Q: The target is the flagellar protein FliS from Nostoc: MNDFTQTFLLRQEAQANLDNLVSNLQTIQTLLQEGQSPTIENIIKESIYLIEKIMPNLAFDNALKLTYLVRFLVNCLLDLETISSDTDKINQTIQEITIWHDTVITIFQSN

The starting antibody Fv, numbered sequentially along each chain, is: VH: EVQLVESGGDLVKPGGSLKLSCAASRFTVRSVNMSWVRQTPDKRLEWVATIRVISNSIYYPDSVKGRFTISRDNAKNTLYLQMSSLRSEDTAMYYCARENSNSFWYWGQGTSVTVSS VL: DVVMTQTPLSLPVSLGDQASISCRSSQSVLDSDGNSNLHWYLQKPGQSPKVLMYKVSNRFSGVSDRFSGSGSGTDFTLKISRVEAEDLGVYFCSQDLQLPYTFGAGTKLELK

Backbone model:
């Protein structure tokens, strides 16, 4: 496999990872409203993993924004039981995820 | 709760056209990968179209490529399937589905399309 | 195309029985991250399909722990430890590693 073909395949994989990250952020919101923790935990972990795969391909400013998103997701994961049992915390978390979802879309639409 | 409501299914003659709609609520169709899946009279499931978020890539199986077009209207939060050159083998219940990277996690109730002379 | 083969096509049971459904793919559905992209759906009578299990062994939100999935690569099994009335319907496996996405023909779980 030559370098051009390998670069093309890596770009397609990166686009799929971006699509999945954006989709996962909205899926976390949906699952929080449904009140189920084990699936939420899995999707948060997957989202952190997807960001790790995406970040090396970004300019510094955008990579920095995604480090803050990782911090947010890690905090959600650590506090998930507390968040899931409190309607106000669920709503606050959903609002914060909406902001991050829009931020991610803006990063990748401008590229 | 997530809702997907399909509409526009009808009885049409071979060679005809039909546009299906899928109205979404409690999520934004722009922000997730969306698909159409059909269930034929023998109860088999067949994927027919996907539209992805950031890449805005659109995919079809060979059975419908060139005849079907998936699209979305973000202002109306609605997914569409424009079908043309319809054939008897396109007879099916058509489902709109919200895709997660791990499968089709949310499905609508379906809308019935019958292609018969 | 990846062909998904389910056995049996019909599985009559009594309530409380253990049930086992097989799905085999014509090609490996194992991705580069080591996940098998094999999913299970349940279609109850008169309803649309609903996701049951994703990536072999992960239960979707609200799915009973009576359901378990196993397998890797090409050979997969869904088990129900104690069948209840709410479990009746048609079970489909699917793969989404390669386009086109493909489904098995279904296994109908029904009362004897």
């Amino acid at each position: 496999m030559n370098d051009f073909t390998q670069t093309f395949l890596l770009r397609q994989e990166a686009q799929a990872n971006l699509d999945n990250l954006v989709s996962n952020l909205q899926t976390i919101q949906t699952l929080l409203q449904e009140g189920q923790s084990p699936t939420i935990e899995n999707i948060i972990k997957e989202s952190i993993y997807l960001i790790e795969k995406i970040m090396p391909n970004l300019a510094f400013d955008n990579a920095l924004k995604l480090t803050y998103l990782v911090r947010f997701l890690v905090n959600c994961l650590l506090d998930l039981e507390t968040i899931s049992s409190d309607t106000d915390k669920i709503n606050q978390t959903i609002q914060e995820i909406t902001i991050w979802h829009d931020t991610v879309i803006t990063i990748f639409q401008s590229n | 709760e997530v809702q997907l409501v399909e509409s526009g299914g009808d009885l049409v003659k071979p060679g005809g056209s039909l546009k299906l709609s899928c109205a979404a609520s409690r999520f934004t169709v722009r922000s997730v990968n969306m698909s159409w899946v059909r269930q034929t009279p023998d109860k088999r499931l067949e994927w027919v179209a996907t539209i992805r978020v950031i890449s805005n890539s659109i995919y079809y199986p060979d059975s419908v490529k060139g005849r079907f077009t998936i699209s979305r209207d973000n202002a109306k939060n609605t997914l569409y399937l424009q079908m043309s050159s319809l054939r008897s083998e396109d007879t099916a219940m058509y489902y709109c589905a919200r895709e997660n990277s791990n499968s089709f996690w949310y499905w609508g109730q379906g809308t019935s399309v019958t292609v018969s002379s | 195309d990846v062909v998904m083969t389910q056995t049996p096509l019909s599985l009559p049971v009594s309530l409380g029985d253990q049930a086992s459904i097989s799905c085999r793919s014509s090609q490996s559905v194992l991705d580069s991250d080591g996940n098998s992209n094999l999913h299970w759906y349940l279609q109850k009578p008169g309803q649309s399909p609903k996701v049951l299990m994703y990536k072999v062994s992960n239960r979707f939100s609200g799915v009973s722990d009576r359901f378990s999935g196993s397998g890797s690569g090409t050979d997969f099994t869904l088990k129900i430890s104690r069948v209840e009335a709410e479990d009746l319907g048609v079970y489909f496996c699917s793969q989404d590693l390669q386009l086109p996405y493909t489904f098995g023909a279904g296994t109908k779980l029904e009362l004897k």

A: All structures and binding effects here are computed estimates that only experiments could confirm.

Q: The first candidate has arginine in place of VH Ser31, which hydrogen-bonds to target His101, and glycine in place of VH Val53, which rests against target Val22. Is this predicted to weaken binding?

A: No, to strengthen it, making this the running best. Arginine keeps the His101 bond, touches target Ile105 and forms a salt bridge with target Asp102, while glycine only grazes target Asp19. This candidate alone cannot show which replacement helps.

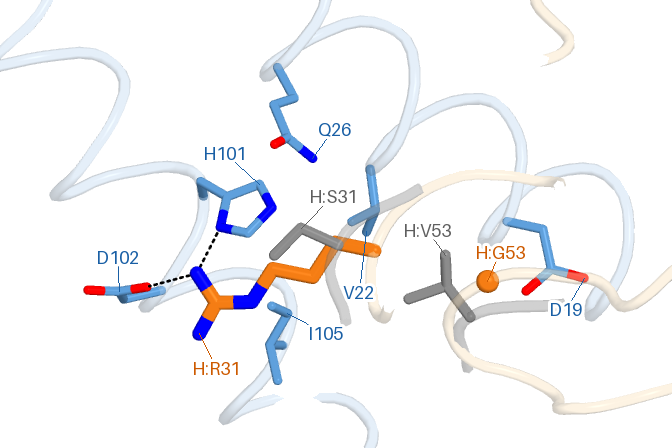
Arginine in place of VH Ser31 and glycine in place of VH Val53 near target Asp19, Val22, His101 and Asp102, with old side chains gray, new ones orange and target residues blue. Here and below, any dashes link polar atoms that lie close in one sampled model; the discussion ignores those that don't recur across predictions.

Q: VH Asn100, in CDR-H3, hydrogen-bonds to target Ser23, Asn24 and Thr27. Assume phenylalanine takes its place. Is binding predicted to drop?

A: Yes, sharply, so asparagine stays. No reliable bound structure emerges, but a bulky ring without hydrogen-bonding groups probably suits this polar patch poorly.

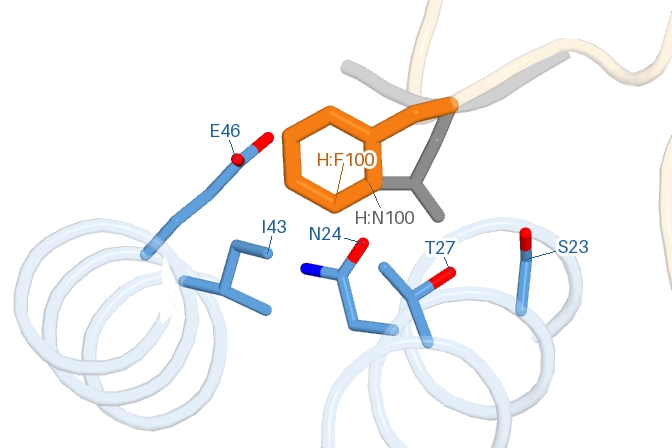
Phenylalanine in place of VH Asn100, with target Ser23, Asn24 and Thr27.

Q: VH Ile54 lies against target Leu18, Val22 and Ile105, its backbone bonding to Asp19, while VH Tyr106 brushes target Thr30, Leu31 and Glu34. Are threonine in place of Ile54 and glutamate in place of Tyr106 together expected to enhance or reduce affinity?

A: To reduce it greatly, so neither is kept. The modelled complex is too uncertain to interpret. Lost hydrophobic packing or repulsion from target Glu34 could be responsible.

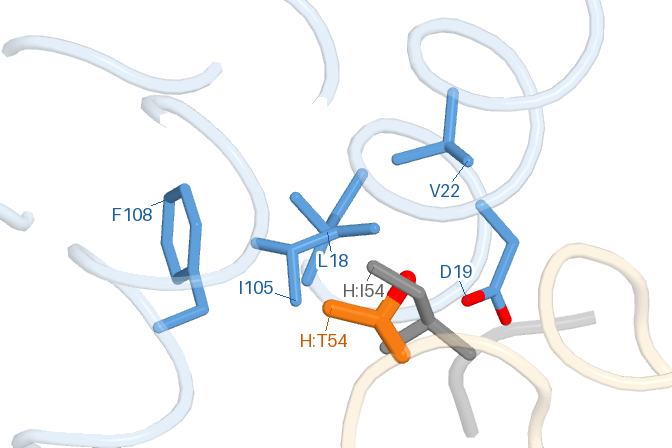
Threonine in place of VH Ile54, with target Leu18, Val22 and Ile105.

Q: VH Ser55 touches target Gln15 and hydrogen-bonds to Asp19 through backbone and side chain. Would you keep histidine in its place?

A: Drop it; predicted binding suffers. Histidine leans on target Gln15 and Leu18 without bonding to Asp19, and VH Ile54 loses target Val22. The ring may unsettle CDR-H2.

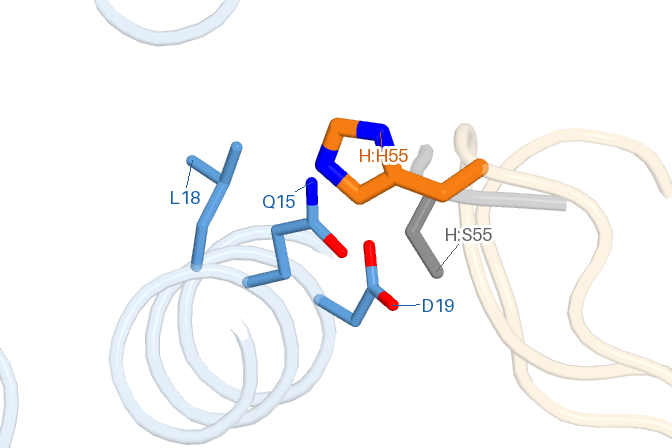
Histidine in place of VH Ser55, with target Gln15, Leu18 and Asp19.

Q: VH Ser101 hydrogen-bonds to target Glu46. How does threonine in its place alter predicted recognition?

A: Recognition worsens, so serine stays. Threonine keeps that bond and adds one to target Asn24, though VL Asn58 loses its bond to target Asn42. These contacts don't clearly explain the decline.

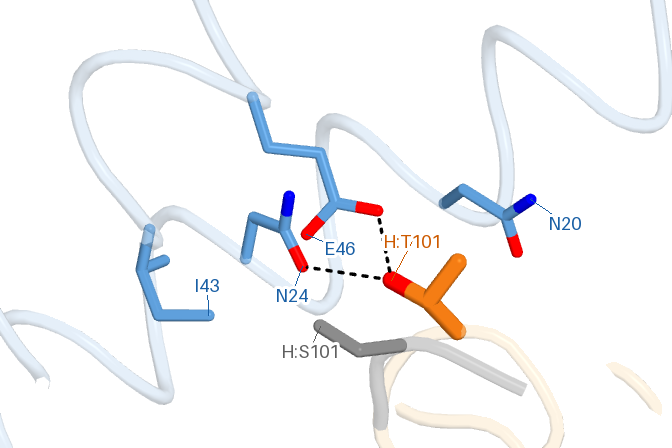
Threonine in place of VH Ser101, with target Asn24 and Glu46.

Q: VL Asp33 hydrogen-bonds to target Tyr49 and pairs with Lys53. VL Ser61 touches target Gln36, its backbone bonding to Thr39. Do leucine in place of Asp33 and asparagine in place of Ser61 weaken modelled binding?

A: Yes, and both are discarded. Leucine still touches Tyr49 but cannot form the hydrogen bond or salt bridge, and asparagine merely skims the target. Either loss could matter.

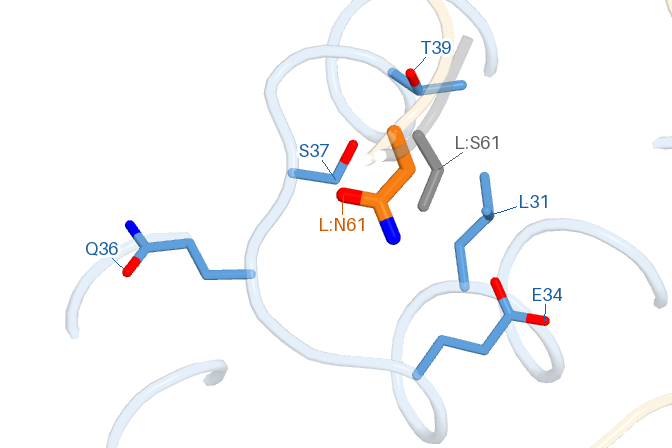
Asparagine in place of VL Ser61, with target Gln36, Ser37 and Thr39.

Q: Assume leucine in place of VH Asn100, the partner of target Ser23, Asn24 and Thr27. Is binding predicted to drop?

A: Yes, steeply, and the running best stands. Leucine only rests against Thr27. Since it is close to asparagine in size, both replacements tried here suggest that polarity matters, beyond bulk alone.

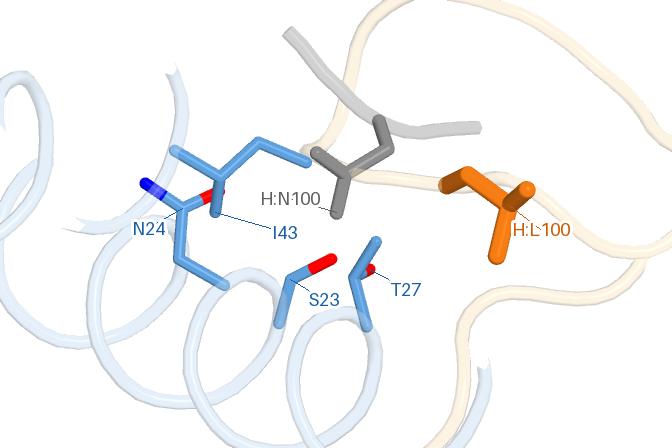
Leucine in place of VH Asn100, with target Ser23, Asn24 and Thr27.

Q: VH Phe27 has only a glancing contact with target Gln26. Is tyrosine in its place expected to enhance or reduce affinity?

A: To reduce it, so phenylalanine stays. Tyrosine's backbone bonds to Gln26, but VH Thr28 loses its own backbone bond there, and VH Asn100 loses its bond to target Ser23. The added hydroxyl may shift CDR-H1.

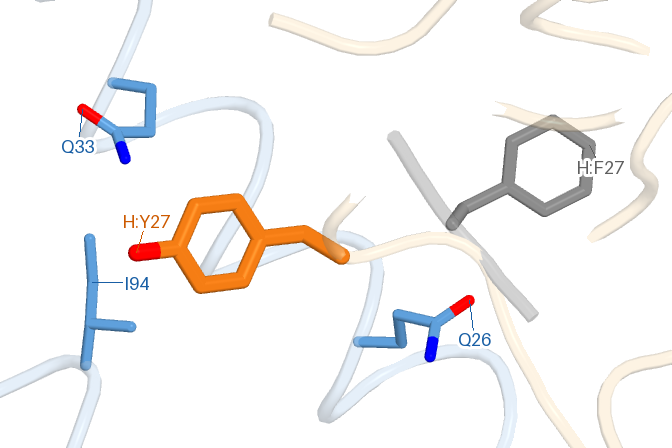
Tyrosine in place of VH Phe27, with target Gln26 and Gln33.

Q: VH Arg31 contacts target His101, Asp102 and Ile105. Would you keep the original serine in its place?

A: Keep it; predicted binding improves, giving a new running best. Serine gives up the salt bridge but hydrogen-bonds to target Gln26 and His101, perhaps fitting more easily. VH Gly53 is now the only difference from the start, so it earns credit for the earlier gain.

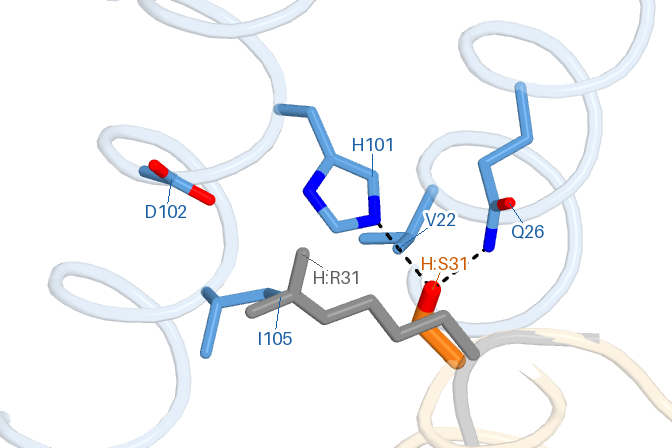
Serine in place of VH Arg31, with target Gln26, His101 and Asp102.

Q: VH Ser55 bonds to target Asp19, and VL Asn58 sits just within reach of target Asn42. How do lysine in place of Ser55 and aspartate in place of Asn58 alter predicted recognition?

A: It is about unchanged, and neither is adopted. Aspartate stays marginal, while lysine only brushes target Gln15 and Phe108. VH Ile54 gains target Gln109, but it and VH Arg52 lose their bonds to Asp19. The contacts don't explain why this costs so little.

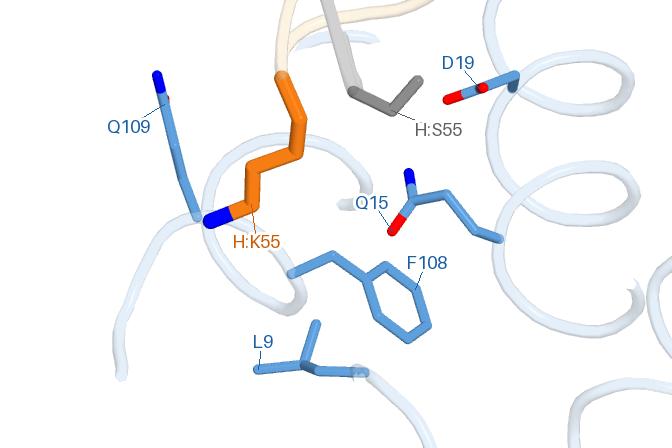
Lysine in place of VH Ser55, with target Gln15, Asp19 and Phe108.

Q: VH Asn33 hydrogen-bonds to target Asn20. Is histidine in its place predicted to weaken binding?

A: No, to strengthen it, and it joins the running best. Histidine keeps the bond and also presses against target Asp19 and Ser23, while VH Tyr106 gains a bond to target Glu34. A polar ring probably fills this space better, even though VH Asn100 loses its bonds to target Asn24 and Thr27.

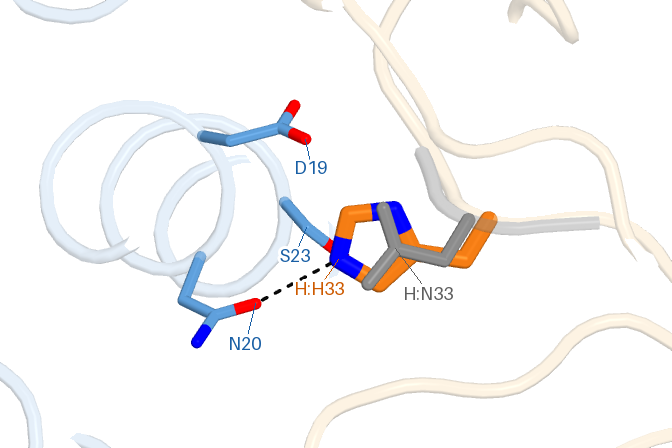
Histidine in place of VH Asn33, with target Asp19, Asn20 and Ser23.

Q: VH Arg98 hydrogen-bonds to target Thr27 and Thr30. Assume isoleucine takes its place. Is binding predicted to drop?

A: Yes, so arginine stays. Isoleucine makes no lasting target contact, presumably lacking the reach and donor groups for those hydroxyls. VH Asn100 recovers its lost bonds, evidently without compensating.

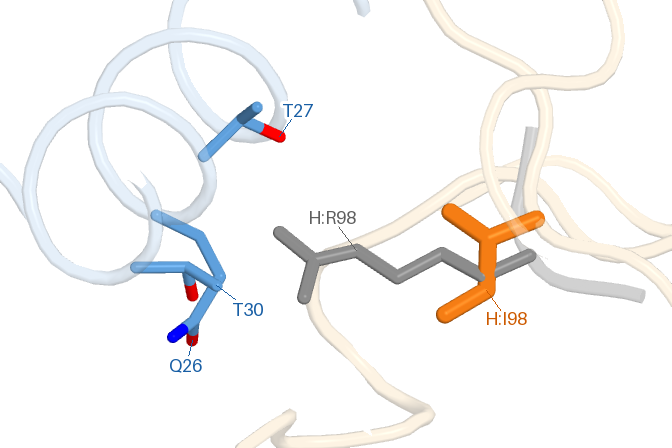
Isoleucine in place of VH Arg98, with target Thr27 and Thr30.

Q: VL Asp96, in CDR-L3, has no consistent target contact. Is leucine in its place expected to enhance or reduce affinity?

A: To enhance it, so this becomes the running best. Leucine also stays clear of the target, but VH Asn100 now bonds to target Ser23, Asn24 and Thr27. The effect seems indirect, perhaps through better support of CDR-H3.

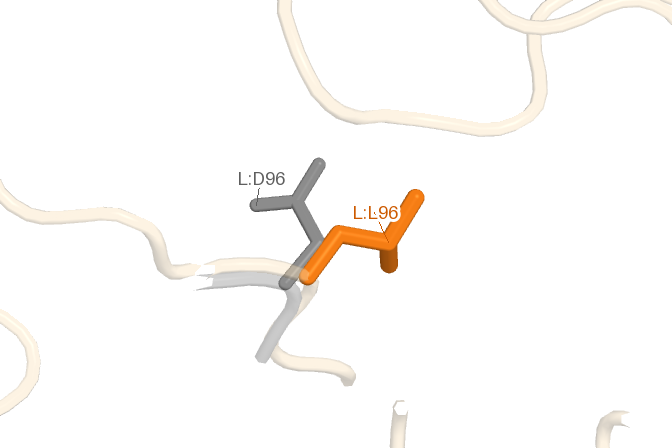
Leucine in place of VL Asp96, with no target residue near enough to draw.

Q: VH Tyr106 now lies against target Thr30 and Glu34, hydrogen-bonding to the latter. Would you keep serine in its place?

A: Drop it; predicted binding suffers. Serine loses steady contact, and VH Asn100 loses its bonds to target Ser23 and Asn24. Tyrosine's ring probably supplies both packing surface and the reach its hydroxyl needs.

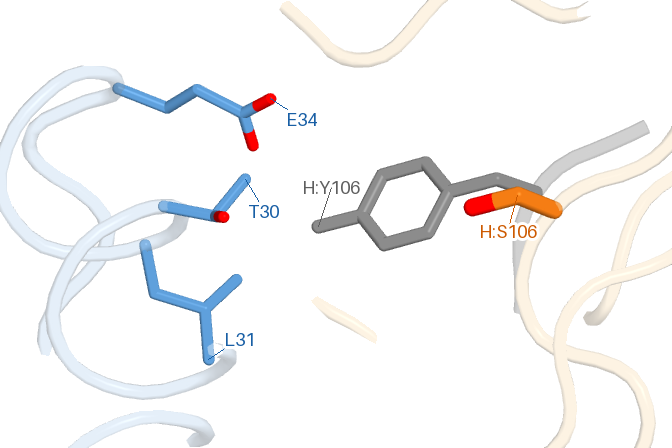
Serine in place of VH Tyr106, with target Thr30, Leu31 and Glu34.

Q: VH Val32 rests on target Gln26. How does phenylalanine in its place alter predicted recognition?

A: Recognition worsens, so valine stays. The ring also reaches target Ser23, but VH Ser31 loses its bond to Gln26 and its packing against target His101. The extra bulk may displace that neighbour.

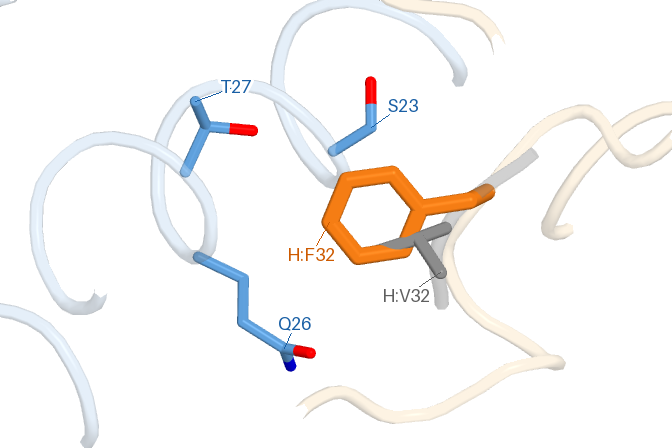
Phenylalanine in place of VH Val32, with target Ser23 and Gln26.

Q: VL Asn58 now hydrogen-bonds to target Asn42. Does histidine in its place weaken modelled binding?

A: No, it is about the same, and the running best stands. Histidine makes the same bond, so either polar side chain appears adequate.

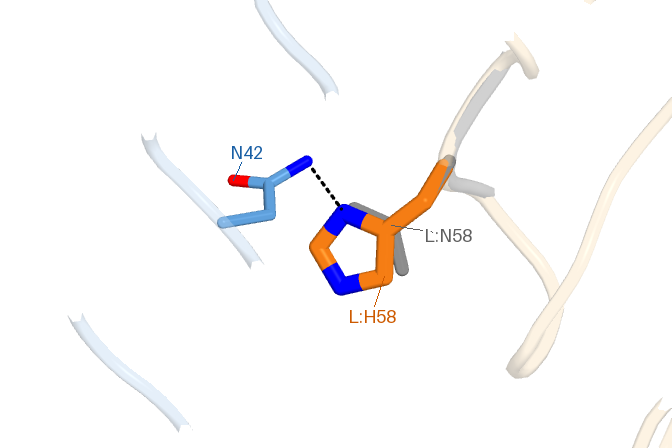
Histidine in place of VL Asn58, with target Asn42.

Q: VH His33 touches target Asp19 and Ser23 and bonds to Asn20. Assume asparagine returns in its place. Is binding predicted to drop?

A: Yes, so histidine stays. Asparagine only grazes Asp19 and Asn20, and VH Ile54 loses packing against target Asp19 and Phe108. This again suggests the ring fills the site better.

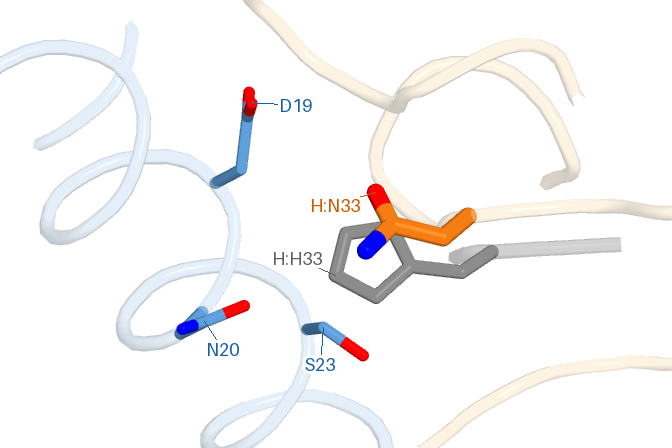
Asparagine in place of VH His33, with target Asp19, Asn20 and Ser23.

Q: Which design is best overall?

A: The one with histidine in place of VH Asn33, glycine in place of VH Val53 and leucine in place of VL Asp96. It is predicted to bind far better than the start, with a confidently modelled interface.

Its sequence is: VH: EVQLVESGGDLVKPGGSLKLSCAASRFTVRSVHMSWVRQTPDKRLEWVATIRGISNSIYYPDSVKGRFTISRDNAKNTLYLQMSSLRSEDTAMYYCARENSNSFWYWGQGTSVTVSS VL: DVVMTQTPLSLPVSLGDQASISCRSSQSVLDSDGNSNLHWYLQKPGQSPKVLMYKVSNRFSGVSDRFSGSGSGTDFTLKISRVEAEDLGVYFCSQLLQLPYTFGAGTKLELK

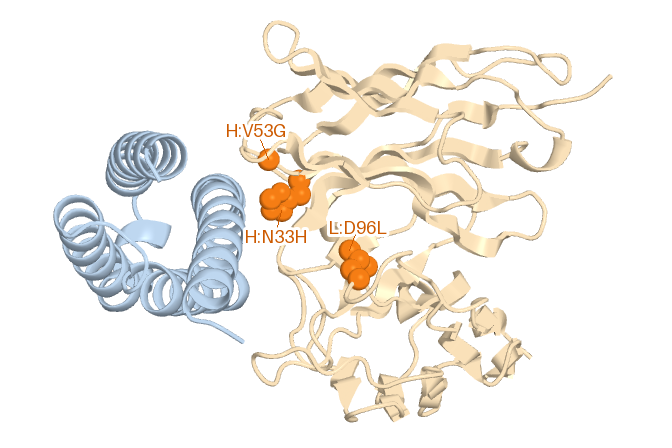
The final complex, with the target pale blue, the binder pale orange and side chains that differ from the start as orange spheres.

Q: What does this target want from a binder?

A: The predictions favor polar partners along the target helix from Asp19 to Glu34: asparagine at VH 100 for Ser23, Asn24 and Thr27, arginine at VH 98 for Thr27 and Thr30, histidine at VH 33 for Asp19 and Asn20, and tyrosine at VH 106 for Glu34. They favor compact residues at VH 31, 32, 53 and 101, and leucine over aspartate at VL 96, outside the contact surface.

The model also uses hydrophobic VH Ile54 against target Val22, Ile105 and Phe108, VH Trp105 against target Thr27, Thr39 and Ile43, and acidic VL Asp33 beside target Lys53, though no candidate tests these individually.

Above all, the predictions argue against hydrophobic residues at VH 100. They also disfavor isoleucine at VH 98, serine at VH 106, tyrosine at VH 27 and rings at VH 32 or 55, even where a replacement adds contacts of its own.